# An antibody Fv against a putative GTP cyclohydrolase

The binder covered a patch of helices and loops on a putative GTP cyclohydrolase 1 type 2 from Chloroflexota. This surface mixed lysines and an arginine with acidic side chains, prolines and aromatic rings.

Target sequence: MQNFTDVKLEIFVPQDHALTIRDELAKIGVGVIGNYDHCVALTQVTGYFRPTEGANPFEGKVGEISVVIEYKLEVNCKRELVNEALKTIRKFHPYEEPLINIFPLVNHLFEK

Starting Fv: VH: QVQLQESGPGLVKPSETLSLTCTVSGFLSEWQFFHWVRQAPGKGLEWLGVIDLDGDTDYNTPFTSRLTISVDTSKNQFSLKLSSVTAADTAVYYCARDTKLALAHWGQGTLVTVSS VL: EIVLTQSPDFQSVTPKEKVTITCRASQSVDLYLHWYQQKPDQSPKLLIKHAKKLESGIPSRFSGSGSGTDFTLTINSLEAEDAATYYCQQARSIPHTFGQGTKLEIK

Backbone model:
Amino acid sequence: MQNFTDVKLEIFVPQDHALTIRDELAKIGVGVIGNYDHCVALTQVTGYFRPTEGANPFEGKVGEISVVIEYKLEVNCKRELVNEALKTIRKFHPYEEPLINIFPLVNHLFEK
Amino acid sequence: QVQLQESGPGLVKPSETLSLTCTVSGFLSEWQFFHWVRQAPGKGLEWLGVIDLDGDTDYNTPFTSRLTISVDTSKNQFSLKLSSVTAADTAVYYCARDTKLALAHWGQGTLVTVSS
Amino acid sequence: EIVLTQSPDFQSVTPKEKVTITCRASQSVDLYLHWYQQKPDQSPKLLIKHAKKLESGIPSRFSGSGSGTDFTLTINSLEAEDAATYYCQQARSIPHTFGQGTKLEIK
């Protein structure tokens, strides 16, 4: 999929940081749908991970499976804003290695 | 392990420019920011500004006309210049590195006295 | 500018007691509030990050709570070595700001 103008960002983040990230993304124009801004969806999830040697985890202990309640934040983003969005997310995200997925969108192929 | 060390003259005359360098040992990451903080004798902490490895800065409002923070990544150095100093600028100056916006690593501080 | 007001300014305390220091922000800082300890002639040391998370290497007697505008640093069983000045700091908005400090002394 090479021809796209928009992506969906999917950010896994603790509940207490999710709305801050939404607001900072809105300042750079991420999350606009028509005449609406700050457009995000939040889904509560149960996250599982195990920090390994060398980690400085915000949550959990090295060598143990951690179980945390966090949020999946989904937001639409113009392709040209993706790098700035990633910088913004990493700045305000509490994790050393936040999980951020980027999915190309093909909505424009089906618009009239 | 990250270590920071401030260096520069300890005495500066009024109206001149205070110039300090922070030398950083250890690995630098794009998601880390470097701050300058000062503390007047017997007083609290005052945030001056921040810089990233791309050279992007933000300054505390009263200092926007006098303060310049810069980076030399080839030397792992961050610099502070404060122009037109007065006795009110006498303080211990710290450089610090954040981790996720918390100032986890601080230099030892250097006292700068502004005196004629 | 976000003003942080700490309370109390000064407290004389007995070892083994529980100590509570508060920090109130003039507007919400979400969870971007950090606590530092500073002993005489030393650099500040990070104790608590993001309101509640204990920094690596800091004794478990220290804890933090709060969000938004009202925050608390707690020392559950004071040790003599905890005599210091404590600062809160917000990093939500530029300029970053510090509280005025709370000095703890041992009786």

The structures were all computed, and every binding outcome was inferred from them without any measurement. Binder residues carry H: or L: for the heavy or light chain, and target residues have no prefix. Numbering runs sequentially along each chain and follows no antibody scheme. Each variant was built on the best design so far, called the reference.

## The light-chain edge

The first variant carried L:L31S in CDR-L1, where the leucine had rested against Asp16 and His17. Predicted affinity after this mutation stood above that of the starting design, and the variant became the reference. The serine only grazed those residues, so a small polar group probably suited this polar loop better than a hydrophobic one.

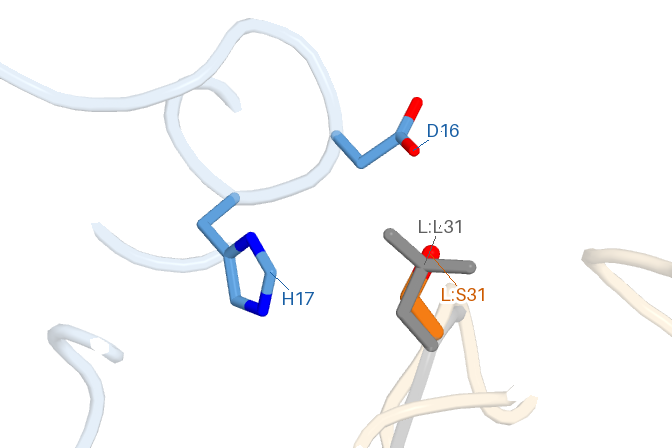
L:L31S is shown beside Asp16 and His17, with the old side chain in gray, the new one in orange and target residues in blue. Throughout, dashed lines are the polar contacts of just the one model drawn; the text counts only contacts that most of the models share.

In CDR-L2, L:K53L replaced a lysine that lay against Phe58 and hydrogen-bonded to its backbone. Following this mutation, the Fv was predicted to bind more weakly, and the lysine stayed. Leucine still met Phe58 but had no side-chain donor for the hydrogen bond, which may explain the loss.

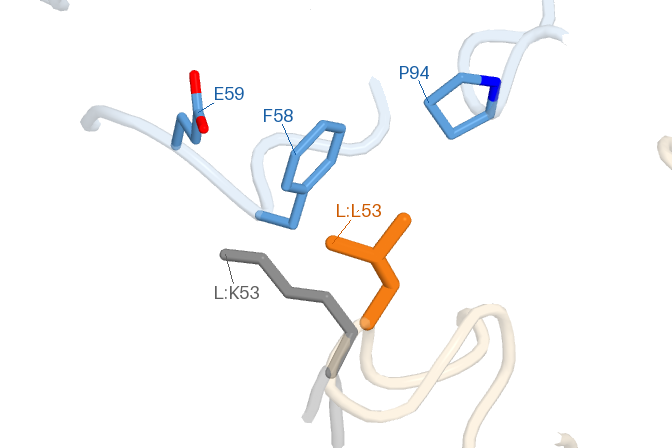
L:K53L is shown with Phe58, Glu59 and Pro94.

## CDR-H3 and the surrounding loops

The next variant combined H:K100W in CDR-H3 with L:K52S and L:K53L. H:Lys100 had hydrogen-bonded to the backbone of Arg90 and Tyr95 and leaned on Pro94, while L:Lys52 formed a salt bridge with Asp16 and L:Lys53 held Phe58. In silico, the combination lowered affinity sharply, and it was dropped. The Fv could not be placed reliably, so its new contacts were unknown. L:K53L alone had cost less, suggesting that one or both of the other mutations added to the damage.

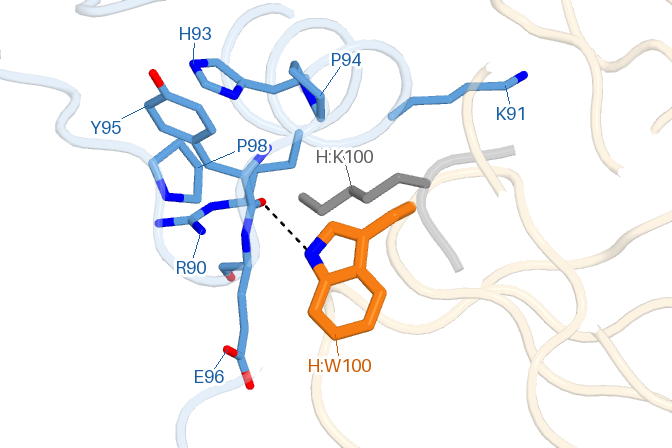
H:K100W is shown among Arg90, Lys91, Pro94 and Tyr95.

H:K100R changed the same heavy-chain lysine, this time alongside L:D30A and L:Y32N in CDR-L1. L:Asp30 had hydrogen-bonded to Thr20, and L:Tyr32 had nestled against His17, Thr20 and Phe92, with a hydrogen bond to the Phe92 backbone. Computed affinity stood far below that of the reference, which was kept. No dependable binding mode emerged. Arginine preserved the charge, but its bulkier tip or either light-chain change could have been responsible.

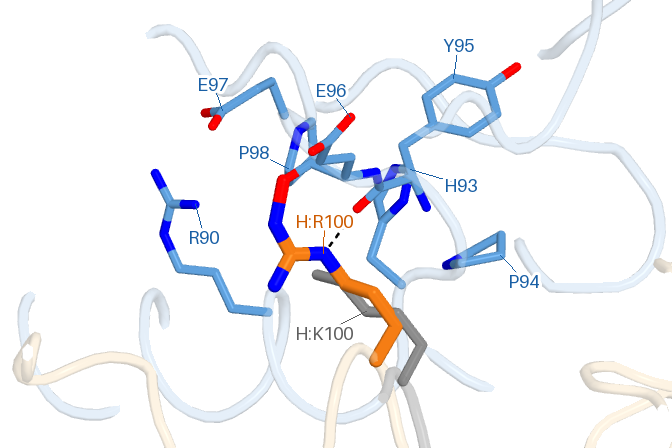
H:K100R is shown near Arg90, Pro94, Tyr95 and Glu96.

Another variant joined L:Y32N to H:D56L in CDR-H2 and L:R92L in CDR-L3. Besides the tyrosine at Phe92, this replaced an aspartate paired with Lys87 and an arginine that touched Thr20 and paired with Glu24, close to the like charge of Lys27. Following these mutations, the Fv was predicted to bind much more weakly, and none was retained. Its position was uncertain, though giving up salt bridges and an aromatic ring together was a plausible cause.

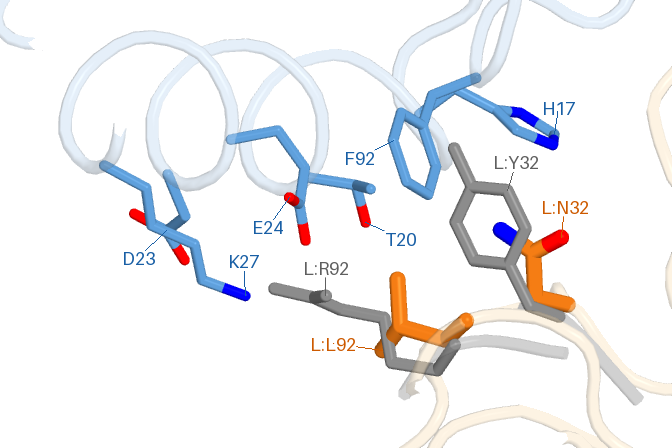
L:R92L and L:Y32N are shown with His17, Thr20, Glu24, Lys27 and Phe92.

H:K100N then came with L:A91N and L:S93T in CDR-L3. The lysine had reached the backbone of Arg90 and Tyr95, whereas L:Ala91 only brushed Phe92 and L:Ser93 made no lasting contact. In silico, these mutations raised affinity, and all three entered the reference.

H:Asn100 hydrogen-bonded to the backbone of Asn56 and Pro94 and lay against Phe58, while the new light-chain residues remained peripheral. Elsewhere, H:Trp31 gained contact with Pro98, H:Phe33 with Arg90 and H:Thr99 with Asn56, although L:Lys53 lost its hydrogen bond to Phe58. A short amide linking two target loops was an attractive explanation, but this variant did not isolate it.

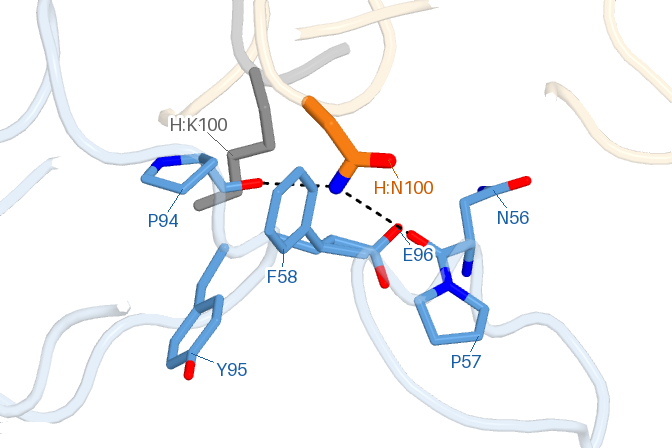
H:K100N is shown with Asn56, Phe58 and Pro94, with the old binder laid onto the new pose.

## The helices bearing Thr20, Lys87 and Phe92

H:D54N, L:Y32H and L:K49A were tried together. H:Asp54 in CDR-H2 had formed salt bridges with Lys87 and Arg90, L:Tyr32 sat against His17, Thr20 and Phe92, and the framework residue L:Lys49 just reached Pro57. Modelled affinity stood far below that of the reference, and the variant was discarded.

H:Asn54 and L:Ala49 made no persistent contact. L:His32 stayed against His17 and Thr20 and hydrogen-bonded to the latter, but no longer met Phe92. The salt bridges from H:Asp52 to Lys87 and from L:Lys52 to Asp16 also disappeared. Weaker charge pairing and the shorter ring may both have mattered.

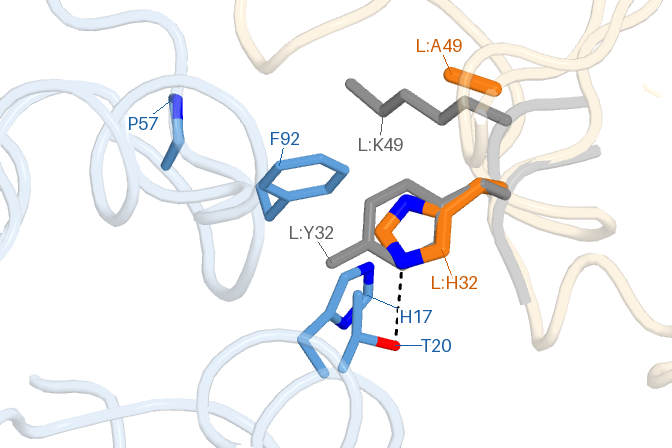
L:Y32H and L:K49A are shown with His17, Thr20, Pro57 and Phe92.

The next set was H:D56W, H:L101Y and L:Y32F. The aspartate had paired with Lys87, the CDR-H3 leucine had fitted against Lys91, Phe92, His93 and Pro94, and the tyrosine had bonded to the Phe92 backbone. Following these changes, binding was predicted to be far weaker, so the reference stood. With no trustworthy complex to inspect, crowding by the larger rings, the lost charge and the missing hydroxyl all remained possible causes.

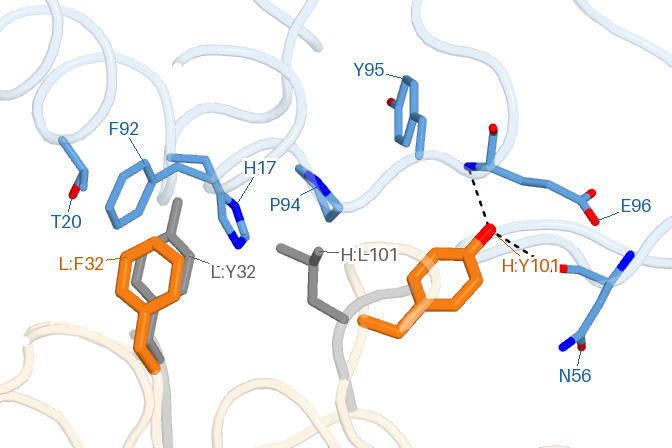
H:L101Y and L:Y32F are shown near His17, Thr20, Phe92 and Pro94.

H:L101F, L:Y32V and L:R92P altered the same leucine and tyrosine around Phe92, along with the arginine paired with Glu24. In silico, they reduced affinity greatly and were set aside. The Fv again had no well-defined placement. Every variant lacking L:Tyr32 had fared badly, which suggested that it mattered, although it was never mutated alone.

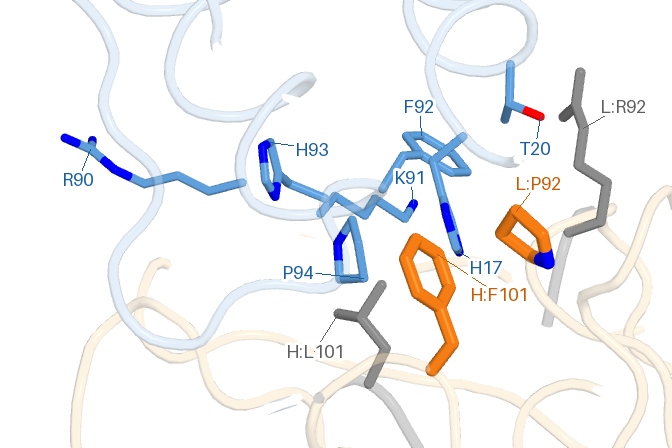
H:L101F and L:R92P are shown with Thr20, Lys91, Phe92, His93 and Pro94.

H:L28I, L:D30G and L:N91S changed, respectively, a CDR-H1 leucine with no stable target contact, the aspartate bonded to Thr20 and an asparagine that skimmed Phe92. Expected affinity stood below that of the reference, which was retained. None of the new residues engaged the target steadily, and the Fv shifted. H:Trp31 and H:Phe33 gained Lys87 while losing Pro98 and Arg90, respectively; H:Asn100 bonded to the His93 backbone, and H:Thr99 left Asn56. Losing the Thr20 bond may have allowed the slide, but the mutations were not tested separately.

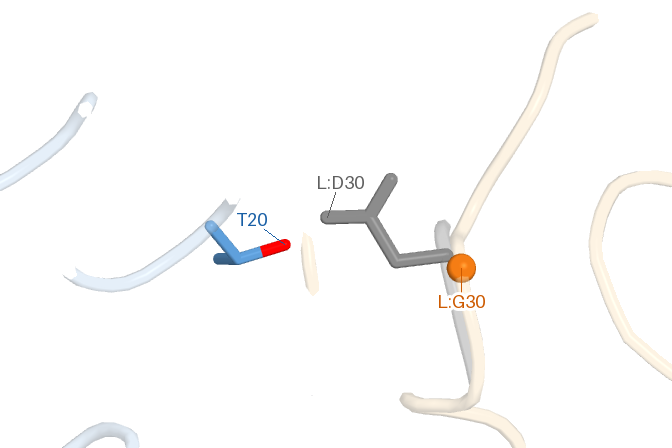
L:D30G is shown beside Thr20.

## The aromatic residues of CDR-H1

H:W31Y exchanged a tryptophan that spanned Arg90, Pro98 and Ile100. Following this mutation, the Fv was predicted to bind about as strongly as before, and the tryptophan stayed. Tyrosine kept Arg90 and Pro98 and traded Ile100 for Glu96 and Glu97, so the site apparently accepted either ring.

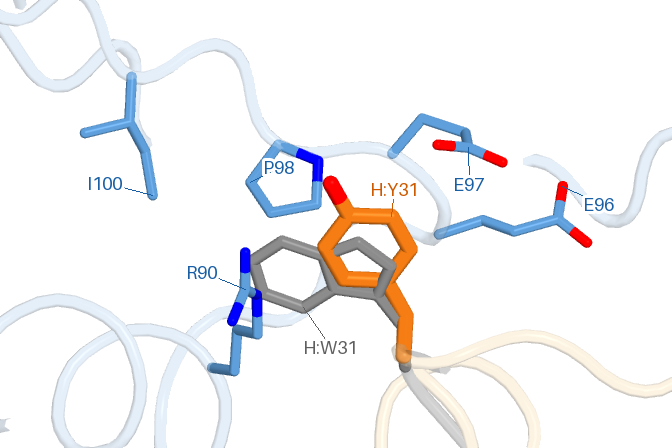
H:W31Y is shown with Arg90, Glu96, Glu97, Pro98 and Ile100.

Nearby, H:F33L replaced a ring lying against Arg90 and Lys91. In silico, it lowered affinity and was not kept. Leucine scarcely reached Arg90, although H:Asn100 gained packing against Pro94. The broad face of phenylalanine probably covered the aliphatic stems of these basic residues better.

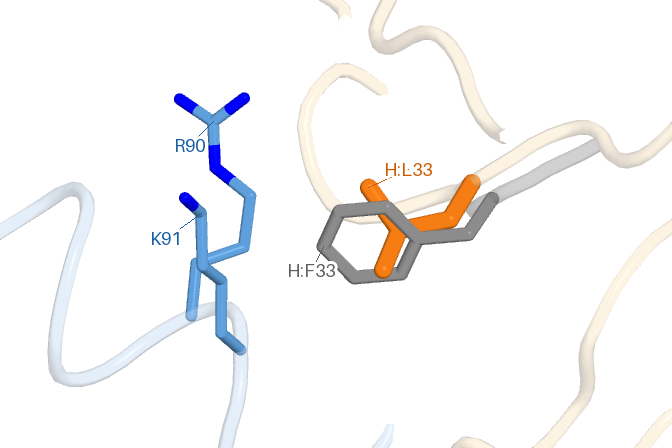
H:F33L is shown beside Arg90 and Lys91.

## The heavy chain and the Asn56 and Pro94 loops

H:L28I returned with H:L53R in CDR-H2 and H:T99P in CDR-H3. Neither leucine had held the target steadily, while the threonine rested on Asn56. Predicted affinity stood above that of the reference, and this variant took its place.

H:Pro99 kept the Asn56 contact, and H:Ile28 and H:Arg53 found no regular partner. The gains lay elsewhere: H:Arg97 formed a salt bridge with Glu96, H:His105 hydrogen-bonded to Asn56, and L:Lys49 bonded to the Pro57 backbone. Proline may have stiffened CDR-H3 in a useful shape, though the other mutations could also have contributed.

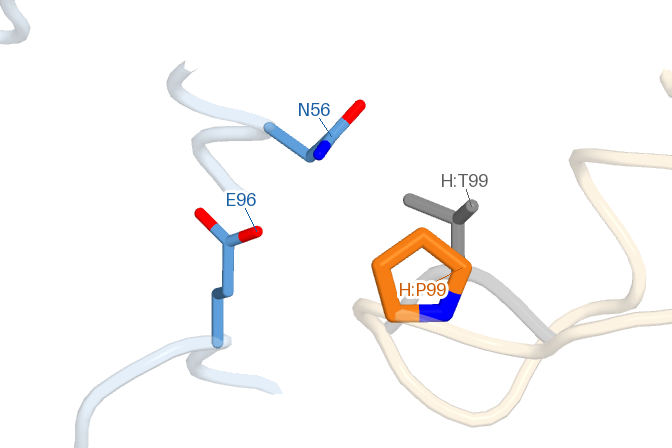
H:T99P is shown with Asn56 and Glu96.

H:P99H, H:N100Y and L:R92N followed. The proline had touched Asn56, the asparagine had linked Asn56 and Pro94 beside Phe58, and the arginine had met Thr20, Phe92 and Glu24. With these mutations, the Fv was expected to bind far more weakly, and the reference was unchanged. No credible pose was found. Larger rings may have crowded CDR-H3, and removing the charge opposite Glu24 may have added to the cost.

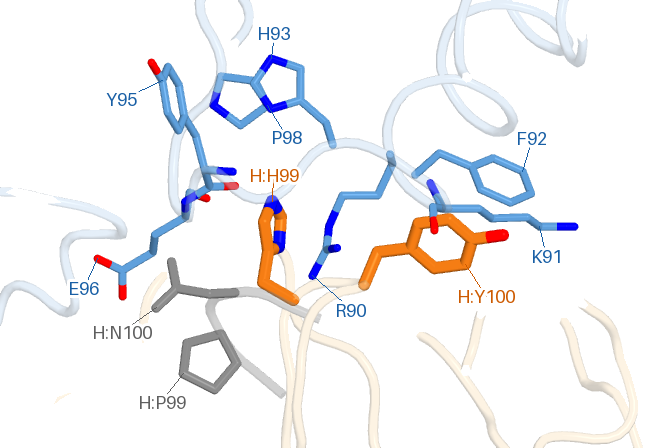
H:N100Y and H:P99H are shown near Arg90, His93, Tyr95 and Glu96, with the variant laid onto the earlier design's pose.

H:N100D alone changed the amide bonded to the Asn56 and Pro94 backbone into a carboxylate of similar size. In silico, affinity fell steeply, so asparagine was retained. The aspartate made only glancing contact with Pro94, Tyr95 and Glu96, while H:His105 lost its bond to Asn56 and L:Lys49 left Phe58. Its side chain could not donate hydrogen bonds to backbone carbonyls, and Glu96 may also have repelled it.

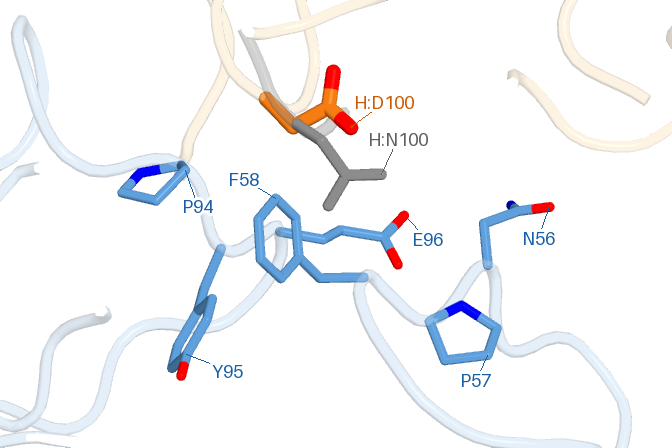
H:N100D is shown among Asn56, Phe58, Pro94, Tyr95 and Glu96.

H:N100H put an imidazole in place of the same loop-linking amide. Computed affinity stood below that of the reference, and the mutation was dropped. Histidine still lay against Phe58 but made none of the backbone hydrogen bonds, and a new salt bridge from H:Asp58 to Lys91 evidently did not compensate. The loss was milder than with aspartate, perhaps because histidine kept some packing and brought no negative charge.

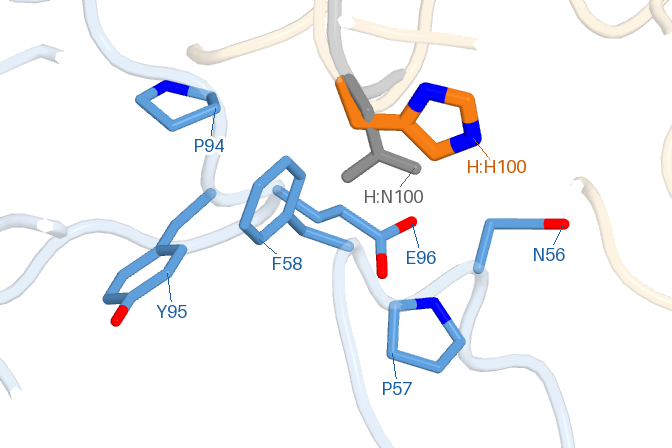
H:N100H is shown with Asn56, Pro57, Phe58 and Pro94.

H:W31Y was tried again on the newer reference, where tryptophan still covered Arg90, Pro98 and Ile100. Following the exchange, predicted binding was about as strong as before, and tryptophan remained. This time tyrosine lay against Arg90 and hydrogen-bonded to it, which may have offset the lost packing.

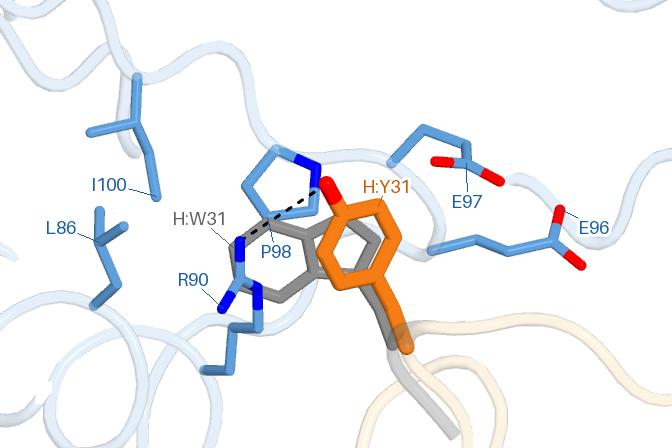
H:W31Y is shown near Leu86, Arg90, Pro98 and Ile100.

## The interface as a whole

The best design carried H:L28I, H:L53R, H:T99P, H:K100N, L:L31S, L:A91N and L:S93T. It was predicted to bind far better than the starting Fv, and its interface was modelled with confidence.

Final Fv: VH: QVQLQESGPGLVKPSETLSLTCTVSGFISEWQFFHWVRQAPGKGLEWLGVIDRDGDTDYNTPFTSRLTISVDTSKNQFSLKLSSVTAADTAVYYCARDPNLALAHWGQGTLVTVSS VL: EIVLTQSPDFQSVTPKEKVTITCRASQSVDSYLHWYQQKPDQSPKLLIKHAKKLESGIPSRFSGSGSGTDFTLTINSLEAEDAATYYCQQNRTIPHTFGQGTKLEIK

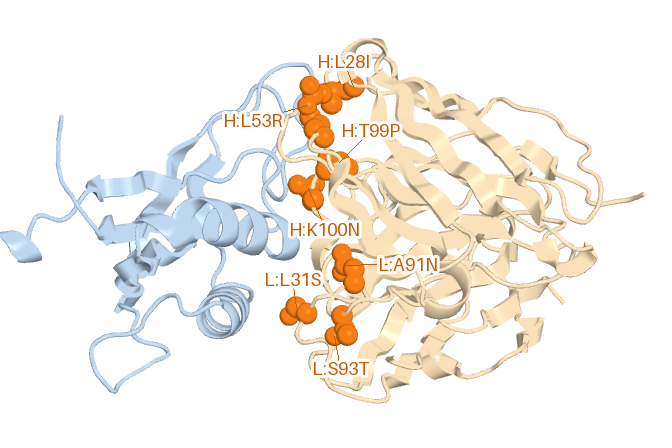
The whole final complex is shown with the target in pale blue, the binder in pale orange and the side chains that differ from the start as orange spheres.

At the centre, the predictions favored a short, neutral hydrogen-bond donor, H:Asn100, between the Asn56 and Pro94 loops. In the best design it was flanked by H:Pro99 and the aliphatic H:Leu101, with L:Tyr32 against His17, Thr20 and Phe92, though the evidence for these came only from combined mutations. Aromatic rings suited the surface around Arg90, where H:Phe33 outperformed leucine and H:Trp31 could equally be tyrosine. At the light-chain edge, the predictions preferred the small, polar L:Ser31 and the basic L:Lys53 to leucines.

Around the rim, the favored design matched the target's charges, with H:Asp52, H:Asp54 and H:Asp56 at Lys87, H:Arg97 at Glu96, L:Lys52 at Asp16, L:Lys53 at Glu59 and L:Arg92 at Glu24. The predictions argued against an acid or a ring in place of H:Asn100, and against combinations that enlarged the side chains at the CDR-H3 tip or replaced L:Tyr32 while stripping away these charge pairs.